# Design review of a nanobody against a MoaD/ThiS family protein

The target was a MoaD/ThiS family protein from Candidatus Bathyarchaeota archaeon.

Target sequence: MKVKVKYFAIFREITNKRDEELELQEGATVKDLLKILSDKYGKKFKDLVFNGEIVSDRVLMLVDGVNIYSLNNLETKLNENSTFVILPPVGGGG

Starting nanobody, numbered sequentially along the chain: DVQLQASGGGSVQAGGSLRLSCVASQNFSRSFLFGWYRQVPGSQRERVALILGTDTDLAGSVEGRFTISRDNAKNSIYLQMNNLKPEDSAVYYCRAWYRNDYWGQGTQVTVSS

Co-folded model of the target and the binder:
Amino acid sequence: MKVKVKYFAIFREITNKRDEELELQEGATVKDLLKILSDKYGKKFKDLVFNGEIVSDRVLMLVDGVNIYSLNNLETKLNENSTFVILPPVGGGG
Amino acid sequence: DVQLQASGGGSVQAGGSLRLSCVASQNFSRSFLFGWYRQVPGSQRERVALILGTDTDLAGSVEGRFTISRDNAKNSIYLQMNNLKPEDSAVYYCRAWYRNDYWGQGTQVTVSS
């Protein structure tokens, strides 16, 4: 199945892309997608997304415009032509 | 709560231009994601454009014709639509991902062939 990943801010710098299309296995989850991206982009990507072995709750992830916290978090299933958006935590001055 | 007020719709002939505006009731941080969506009756809303700070993303069907921008001093997000086509006819909605998911009221765009 095809999934489009869209990058903003530091993720655009790390990947040198605004977006990319990935071919995933049917039934793939956000967790599976993050593993693929981590392998592809290495330590810089991993360090932004994870605190050790746990996904950082400061990174916002949208599946088809919906924050995965409102879905099934990392176990959220992706579908054919899903759009995944990943955003770094954005600093308000507080 | 945040309220979003979309405006600037209207009727235009194919090849024409319109500029949509979305004004927020509260000051938005540069760090929040905003977008424009559109909906034809009987269909789901489709993403047209996203903006985070100065980074933008446009749907393939409008790339090269539409531009999304923001004016933080006016708490406003804009969609400049050039070279409009009849298939661009829809109700356009602005959206913000803030603490919650917020939608503005729609503004109708009608493009005649």

All structures and effects described here were computed rather than measured, with each effect resting on how a structure prediction model scored the interface.

## CDR2 and the base of CDR3

The first step made the change G53L in CDR2, where the binder's glycine had no steady contact with the target. It was predicted to impair binding. The variant could not be placed reliably on the target, so no contacts explained the loss, and Gly53 stayed.

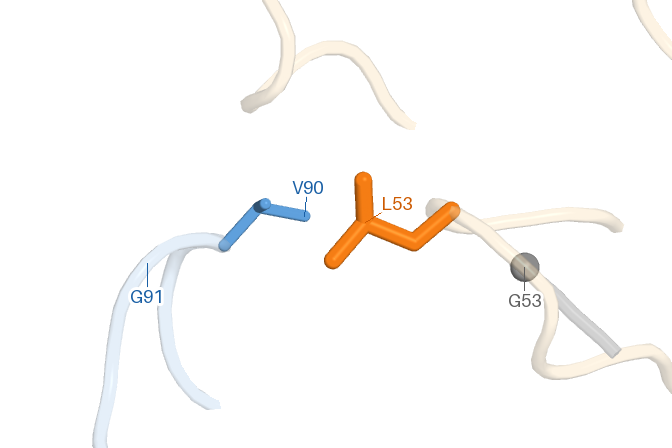
G53L is shown near target Val90 and Gly91, with the old residue in gray, the new one in orange and target residues in blue. In every panel, a dashed line is a polar contact in that particular model; a bond that most other predictions lack is treated as absent in the text.

D55I replaced a binder aspartate that lay against target Phe8 and Arg12, formed a salt bridge with that arginine and hydrogen-bonded to the Ala9 backbone. The change was predicted to be deleterious. No dependable pose emerged, plausibly because isoleucine can supply neither polar interaction.

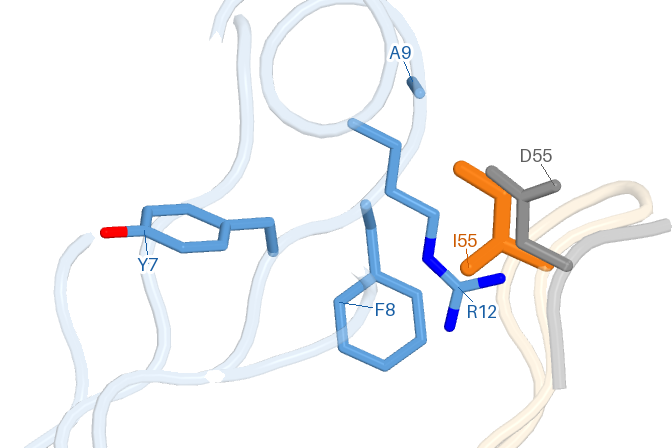
D55I is laid onto the earlier design's pose beside target Phe8, Ala9 and Arg12.

In CDR3, R95N replaced an arginine that hydrogen-bonded to the backbone of target Gly65. This variant underperformed in silico. Its placement was uncertain, but asparagine was probably too short to reach the same backbone.

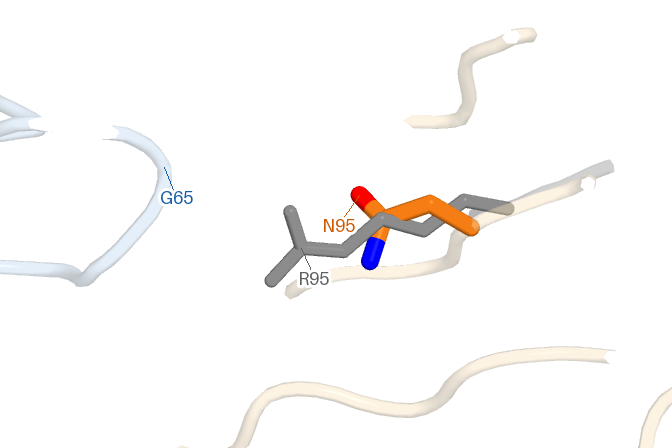
R95N is shown with target Gly65.

## CDR1 and the surface around target Phe8

The next step combined R30S, S31N and L52F. Binder Arg30 had no steady partner, Ser31 rested on target Val90, and Leu52 on target Phe8. Together the changes were predicted to improve binding greatly, and all three entered the best design so far. Ser30 stayed free and Asn31 only grazed target Val90 and Gly91, whereas Phe52 covered target Phe8, Ala9, Leu87 and Pro88. The ring may have filled this nonpolar patch better, although the step did not isolate its contribution.

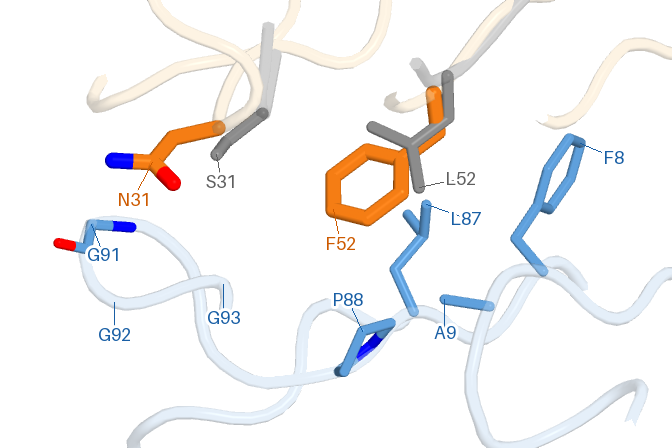
L52F and S31N are shown with target Phe8, Ala9, Leu87, Pro88 and Gly91.

## Acidic residues facing target Gly65 and Lys6

D101N removed the charge from a CDR3 aspartate that only brushed target Gly65. It was predicted to be harmful. Asn101 made the same marginal contact, leaving the result unexplained.

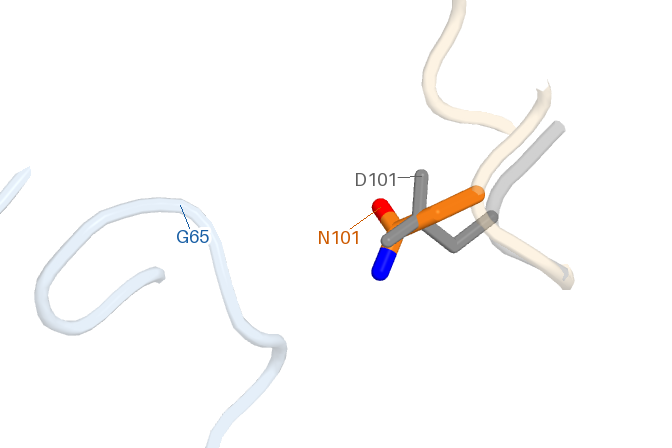
D101N is shown beside target Gly65.

D57E lengthened a binder aspartate that sat against target Lys6 and Phe8, paired with the lysine's charge and lay near the like-charged target Asp19. The change was predicted to destabilize the complex severely. Glu57 formed salt bridges with both Lys6 and Arg12 and remained by Phe8 and Asp19, but no longer packed against Lys6. A close fit seemed to matter more here than an additional charge pair.

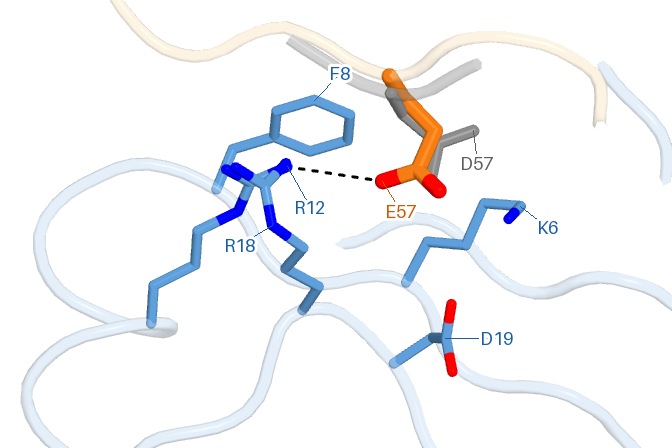
D57E is shown among target Lys6, Phe8, Arg12 and Asp19.

## CDR3 against target Leu62 and Asn67

W97V shrank a binder tryptophan that leaned on target Leu62 and hydrogen-bonded to the Gly65 backbone. The variant outperformed the best design so far in silico and replaced it. Val97 kept the Leu62 contact while the pose shifted, bringing hydrogen bonds between binder Asn31 and the target Val90 backbone, and between the binder Tyr98 backbone and target Asn67. Losing bulk probably let both loops settle against the target.

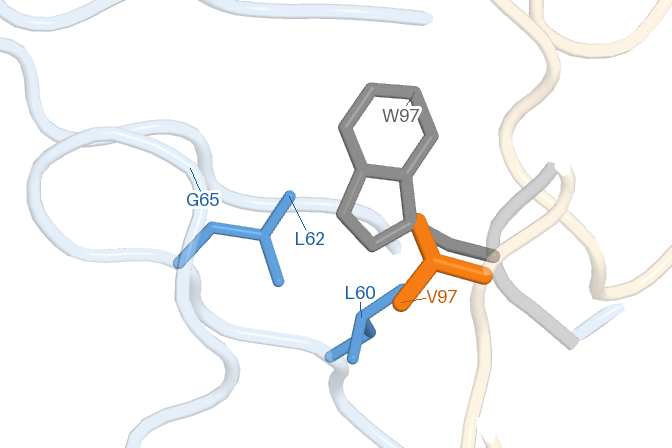
W97V is shown with target Leu60, Leu62 and Gly65.

Y98G removed the side chain of the binder tyrosine whose backbone bonded to target Asn67. This was predicted to impair binding. Gly98 merely skimmed target Leu60, Asn67 and Val90, binder Val97 moved from Leu62 to Leu60, and binder Asn31 lost its hydrogen bond. Glycine's flexibility may have loosened the loop.

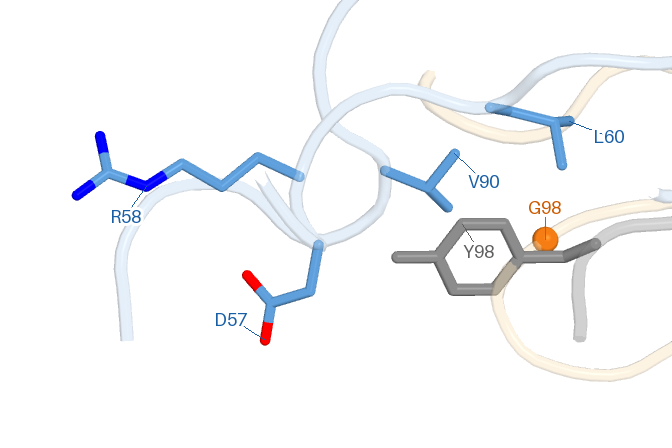
Y98G is shown near target Asp57, Arg58, Leu60 and Val90.

## CDR2 against target Phe8 and Arg12

F52Y added a hydroxyl to the binder ring covering target Phe8, Ala9, Leu87 and Pro88. The addition was predicted to be deleterious. Tyr52 touched the same residues, so the contacts offered no explanation, though a polar group may be costly on this nonpolar patch.

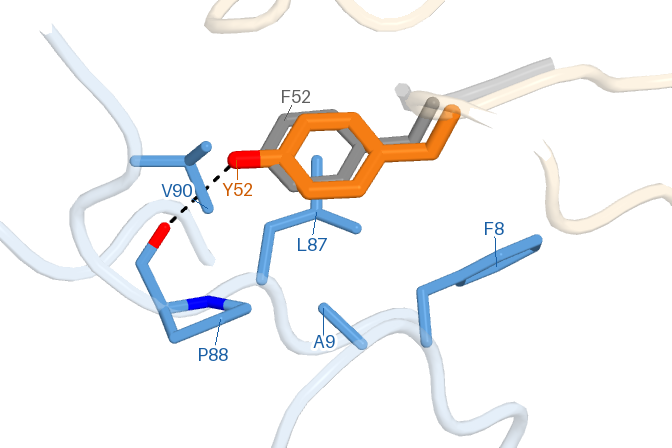
F52Y is shown against target Phe8, Ala9, Leu87 and Pro88.

F52I, D57E and Y98F together altered that same ring, the aspartate paired with target Lys6 and the tyrosine bonded to target Asn67. The combination underperformed by a wide margin in silico and gave no reliable pose. D57E had been strongly unfavorable alone and may have contributed, but the effects could not be separated.

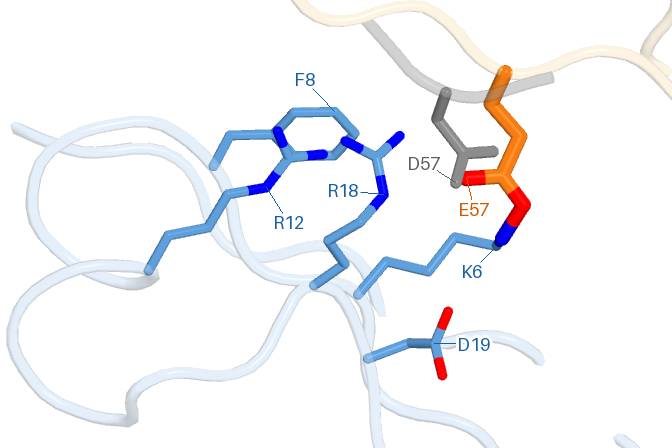
D57E is shown with target Lys6, Phe8, Arg12 and Arg18.

D55W put a large aromatic group in place of the binder aspartate that engaged target Phe8, Ala9 and Arg12. It was predicted to be very harmful, and the binding geometry was left unresolved. As with isoleucine, hydrophobic bulk apparently could not replace a compact carboxylate.

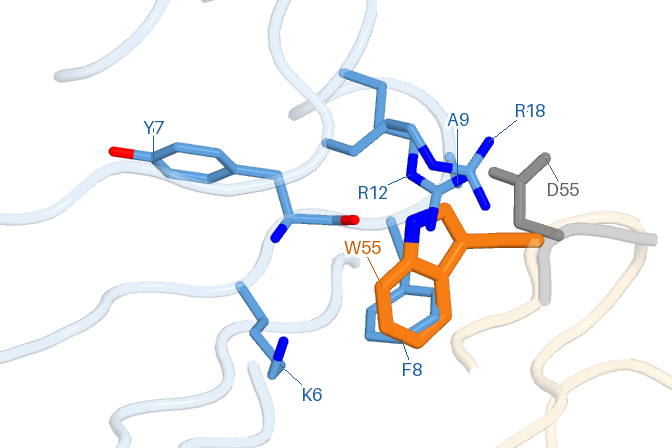
D55W is overlaid on the earlier design's pose near target Phe8, Ala9 and Arg12.

## Around target Leu87 and Val90

S30R restored the starting arginine where the binder's serine now lightly touched target Val90. The change was predicted to be neutral, and Ser30 was kept. Arg30 rested on Val90, while binder Asp55 lost its contact with target Phe8. These may have offset each other, and the result suggested that R30S had added little to the earlier gain.

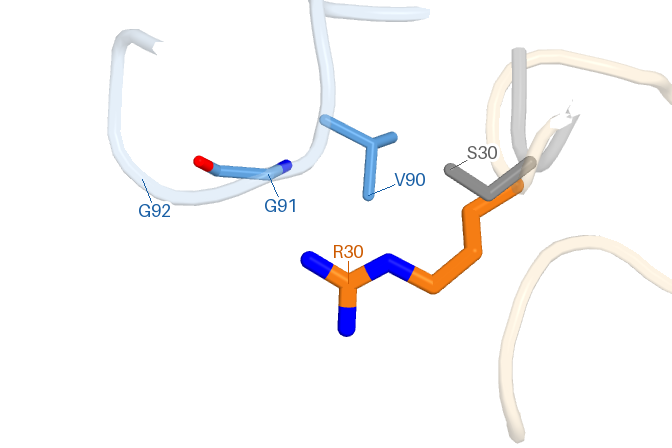
S30R is shown beside target Val90, Gly91 and Gly92.

F52L, R95L and Y98M replaced the binder ring on the target's Phe8 and Leu87 patch and the residues bonded to target Gly65 and Asn67. The set was predicted to impair binding sharply. No trustworthy pose was found. Reduced nonpolar coverage and loss of the arginine's hydrogen bond were both plausible causes.

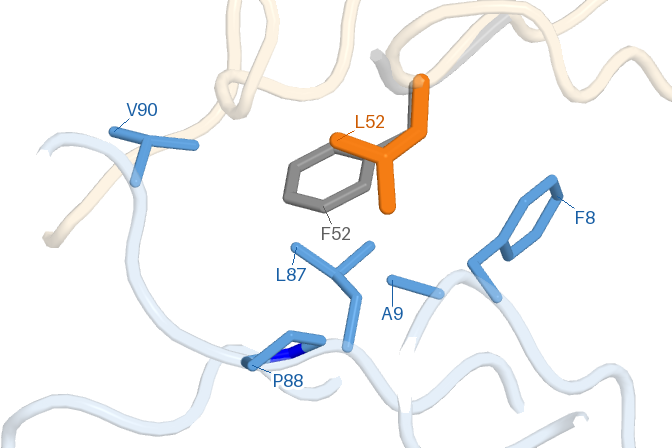
F52L is shown with target Phe8, Ala9, Leu87 and Pro88.

L33G removed the CDR1 side chain that lay against target Leu87. This was predicted to destabilize the complex greatly. The variant could not be positioned with confidence, perhaps because glycine left a hydrophobic gap or made the base of the loop too mobile.

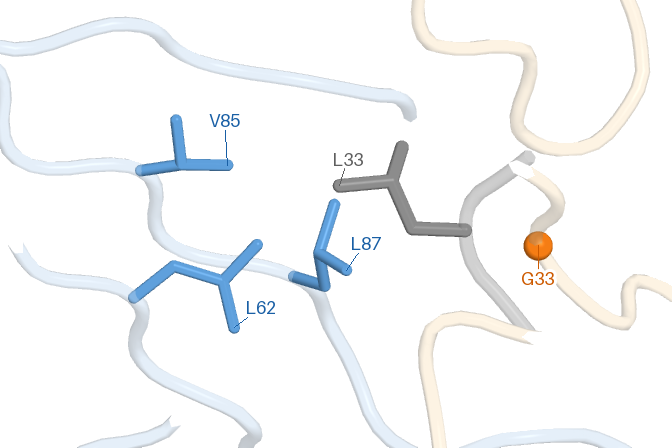
L33G is shown facing target Leu62, Val85 and Leu87.

## Hydrogen bonds across the three loops

F52Y, T56W and R95H changed the binder ring on target Phe8, a threonine whose backbone bonded to target Arg12 and Arg18, and the arginine reaching target Gly65. The variant underperformed in silico. Positions 52 and 56 kept their contacts, but His95 scarcely reached Gly65. Binder Tyr37 and Tyr98 gained packing against target Gly65 and Val90, respectively, while binder Asn31 and Tyr98 lost their hydrogen bonds. The added packing apparently did not compensate, and F52Y had already been unfavorable alone.

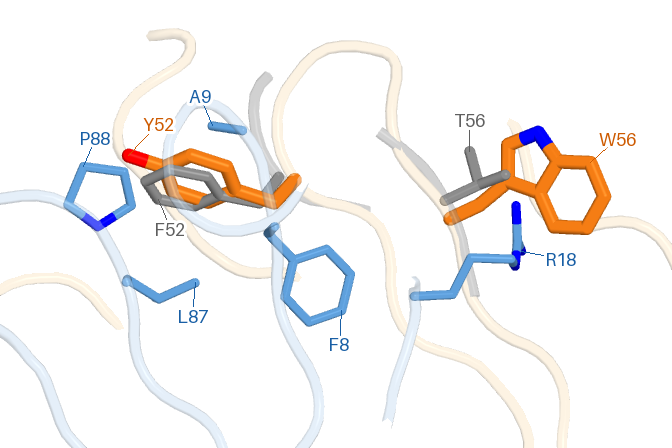
F52Y and T56W are shown with target Phe8, Ala9, Arg18, Leu87 and Pro88.

N31G, D57Q and Y98R replaced the binder's partners for target Val90, Lys6 and Asn67, respectively. They were predicted to be strongly deleterious. Gln57 hydrogen-bonded to target Lys6 and the Tyr7 and Arg18 backbones, and Arg98 added bonds to the target Arg58 and Pro88 backbones. However, Gly31 lost contact, the Lys6 salt bridge vanished, binder Asp55 stopped packing against target Phe8 and Arg12, and binder Thr56 lost its bond to Arg12. The new bonds seemed a poor exchange for the established ones.

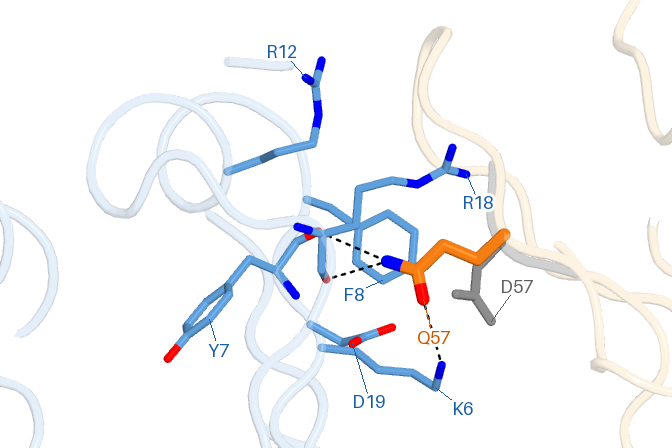
D57Q is shown among target Lys6, Tyr7, Phe8 and Arg18.

L50D, T56I and D57E all fell in CDR2, where Leu50 touched target Phe8, Thr56 bonded to target Arg12 and Arg18, and Asp57 paired with target Lys6. This step was predicted to be very harmful. Ile56 kept the backbone bonds, but Asp50 hardly met Phe8, and Glu57 traded Lys6 for Arg12 and Arg18. Binder Asn31 also lost its hydrogen bond, and Asp55 its Phe8 contact. A charge beside the aromatic ring may have compounded the cost of D57E.

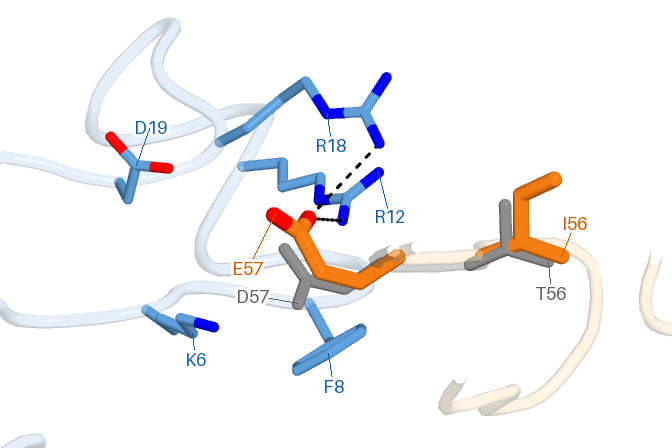
D57E and T56I are shown with target Lys6, Phe8, Arg12 and Arg18.

S30W, T56L and R95T replaced the binder serine near target Val90, the threonine bonded to target Arg12 and Arg18, and the arginine bonded to target Gly65. In silico, the variant underperformed heavily. Trp30 and Thr95 found no steady partners, Leu56 kept only the Arg12 bond, and binder Asn31 lost its bond to Val90. Those losses probably outweighed new packing by binder Leu33, Tyr37 and Tyr98.

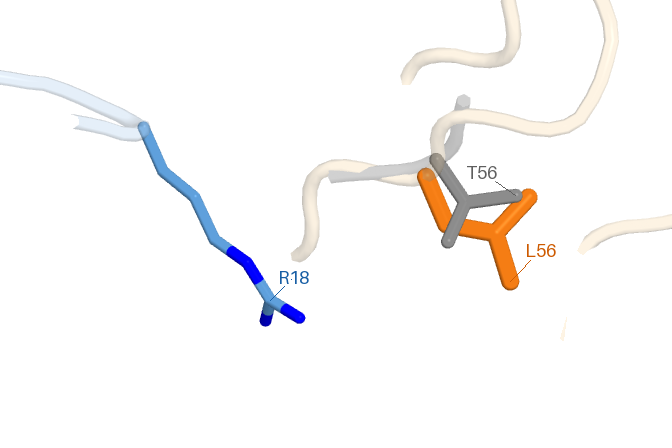
T56L is shown beside target Arg18.

## The CDR2 turn

G53L was tried on the best design so far, in which the glycine still had no steady target contact. It was predicted to stabilize the complex and was kept. Leu53 lay against target Val90, and binder Arg99 gained a hydrogen bond to the backbone of target Asp57. Because the same change had been unfavorable in the starting design, the intervening changes and shifted pose had probably created a place for the leucine.

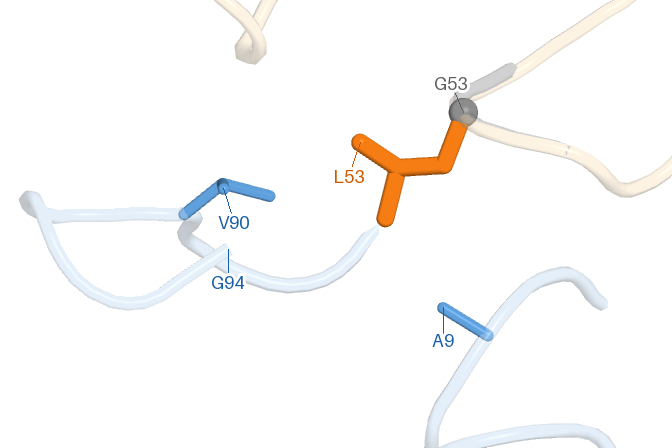
G53L is shown with target Ala9, Val90 and Gly94.

## The whole interface

The best design overall carried R30S, S31N, L52F, G53L and W97V. It far outperformed the starting design in silico, and its interface was modelled with confidence.

Final sequence: DVQLQASGGGSVQAGGSLRLSCVASQNFSSNFLFGWYRQVPGSQRERVALIFLTDTDLAGSVEGRFTISRDNAKNSIYLQMNNLKPEDSAVYYCRAVYRNDYWGQGTQVTVSS

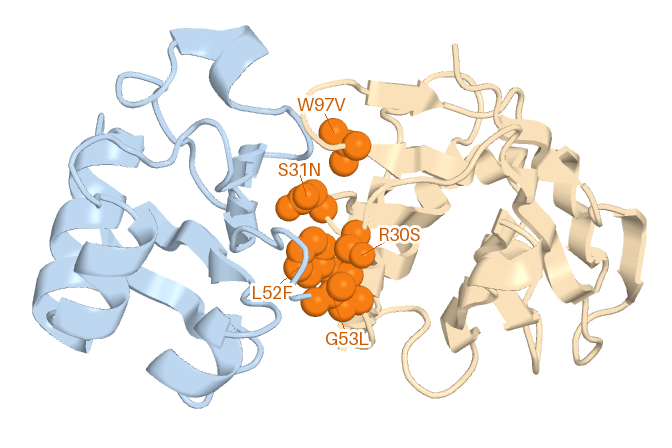
The final complex is shown with the target in pale blue, the binder in pale orange and side chains that differ from the start as orange spheres.

The predictions favored nonpolar coverage of target Phe8, Leu87, Pro88 and Val90, supplied by binder Leu33, Leu50 and Phe52, with Leu53 helping once the other changes were present. Beside that patch, they favored short acidic side chains, with binder Asp55 facing target Arg12 and binder Asp57 facing target Lys6. In CDR3 they preferred a long hydrogen-bond donor in Arg95, a compact Val97 on target Leu62, Tyr98 over glycine and, for unclear reasons, Asp101 over asparagine. Binder Asn31 and Arg99 added bonds to the target backbone, and Arg99 also formed a salt bridge with target Asp57. Binder position 30 accepted serine or arginine.

The predictions disfavored hydrophobic replacements for binder Asp55, a longer side chain at 57, a hydroxyl on the ring at 52, shorter residues at 95 and glycine at 33. Additional contacts did not rescue variants that disturbed these positions.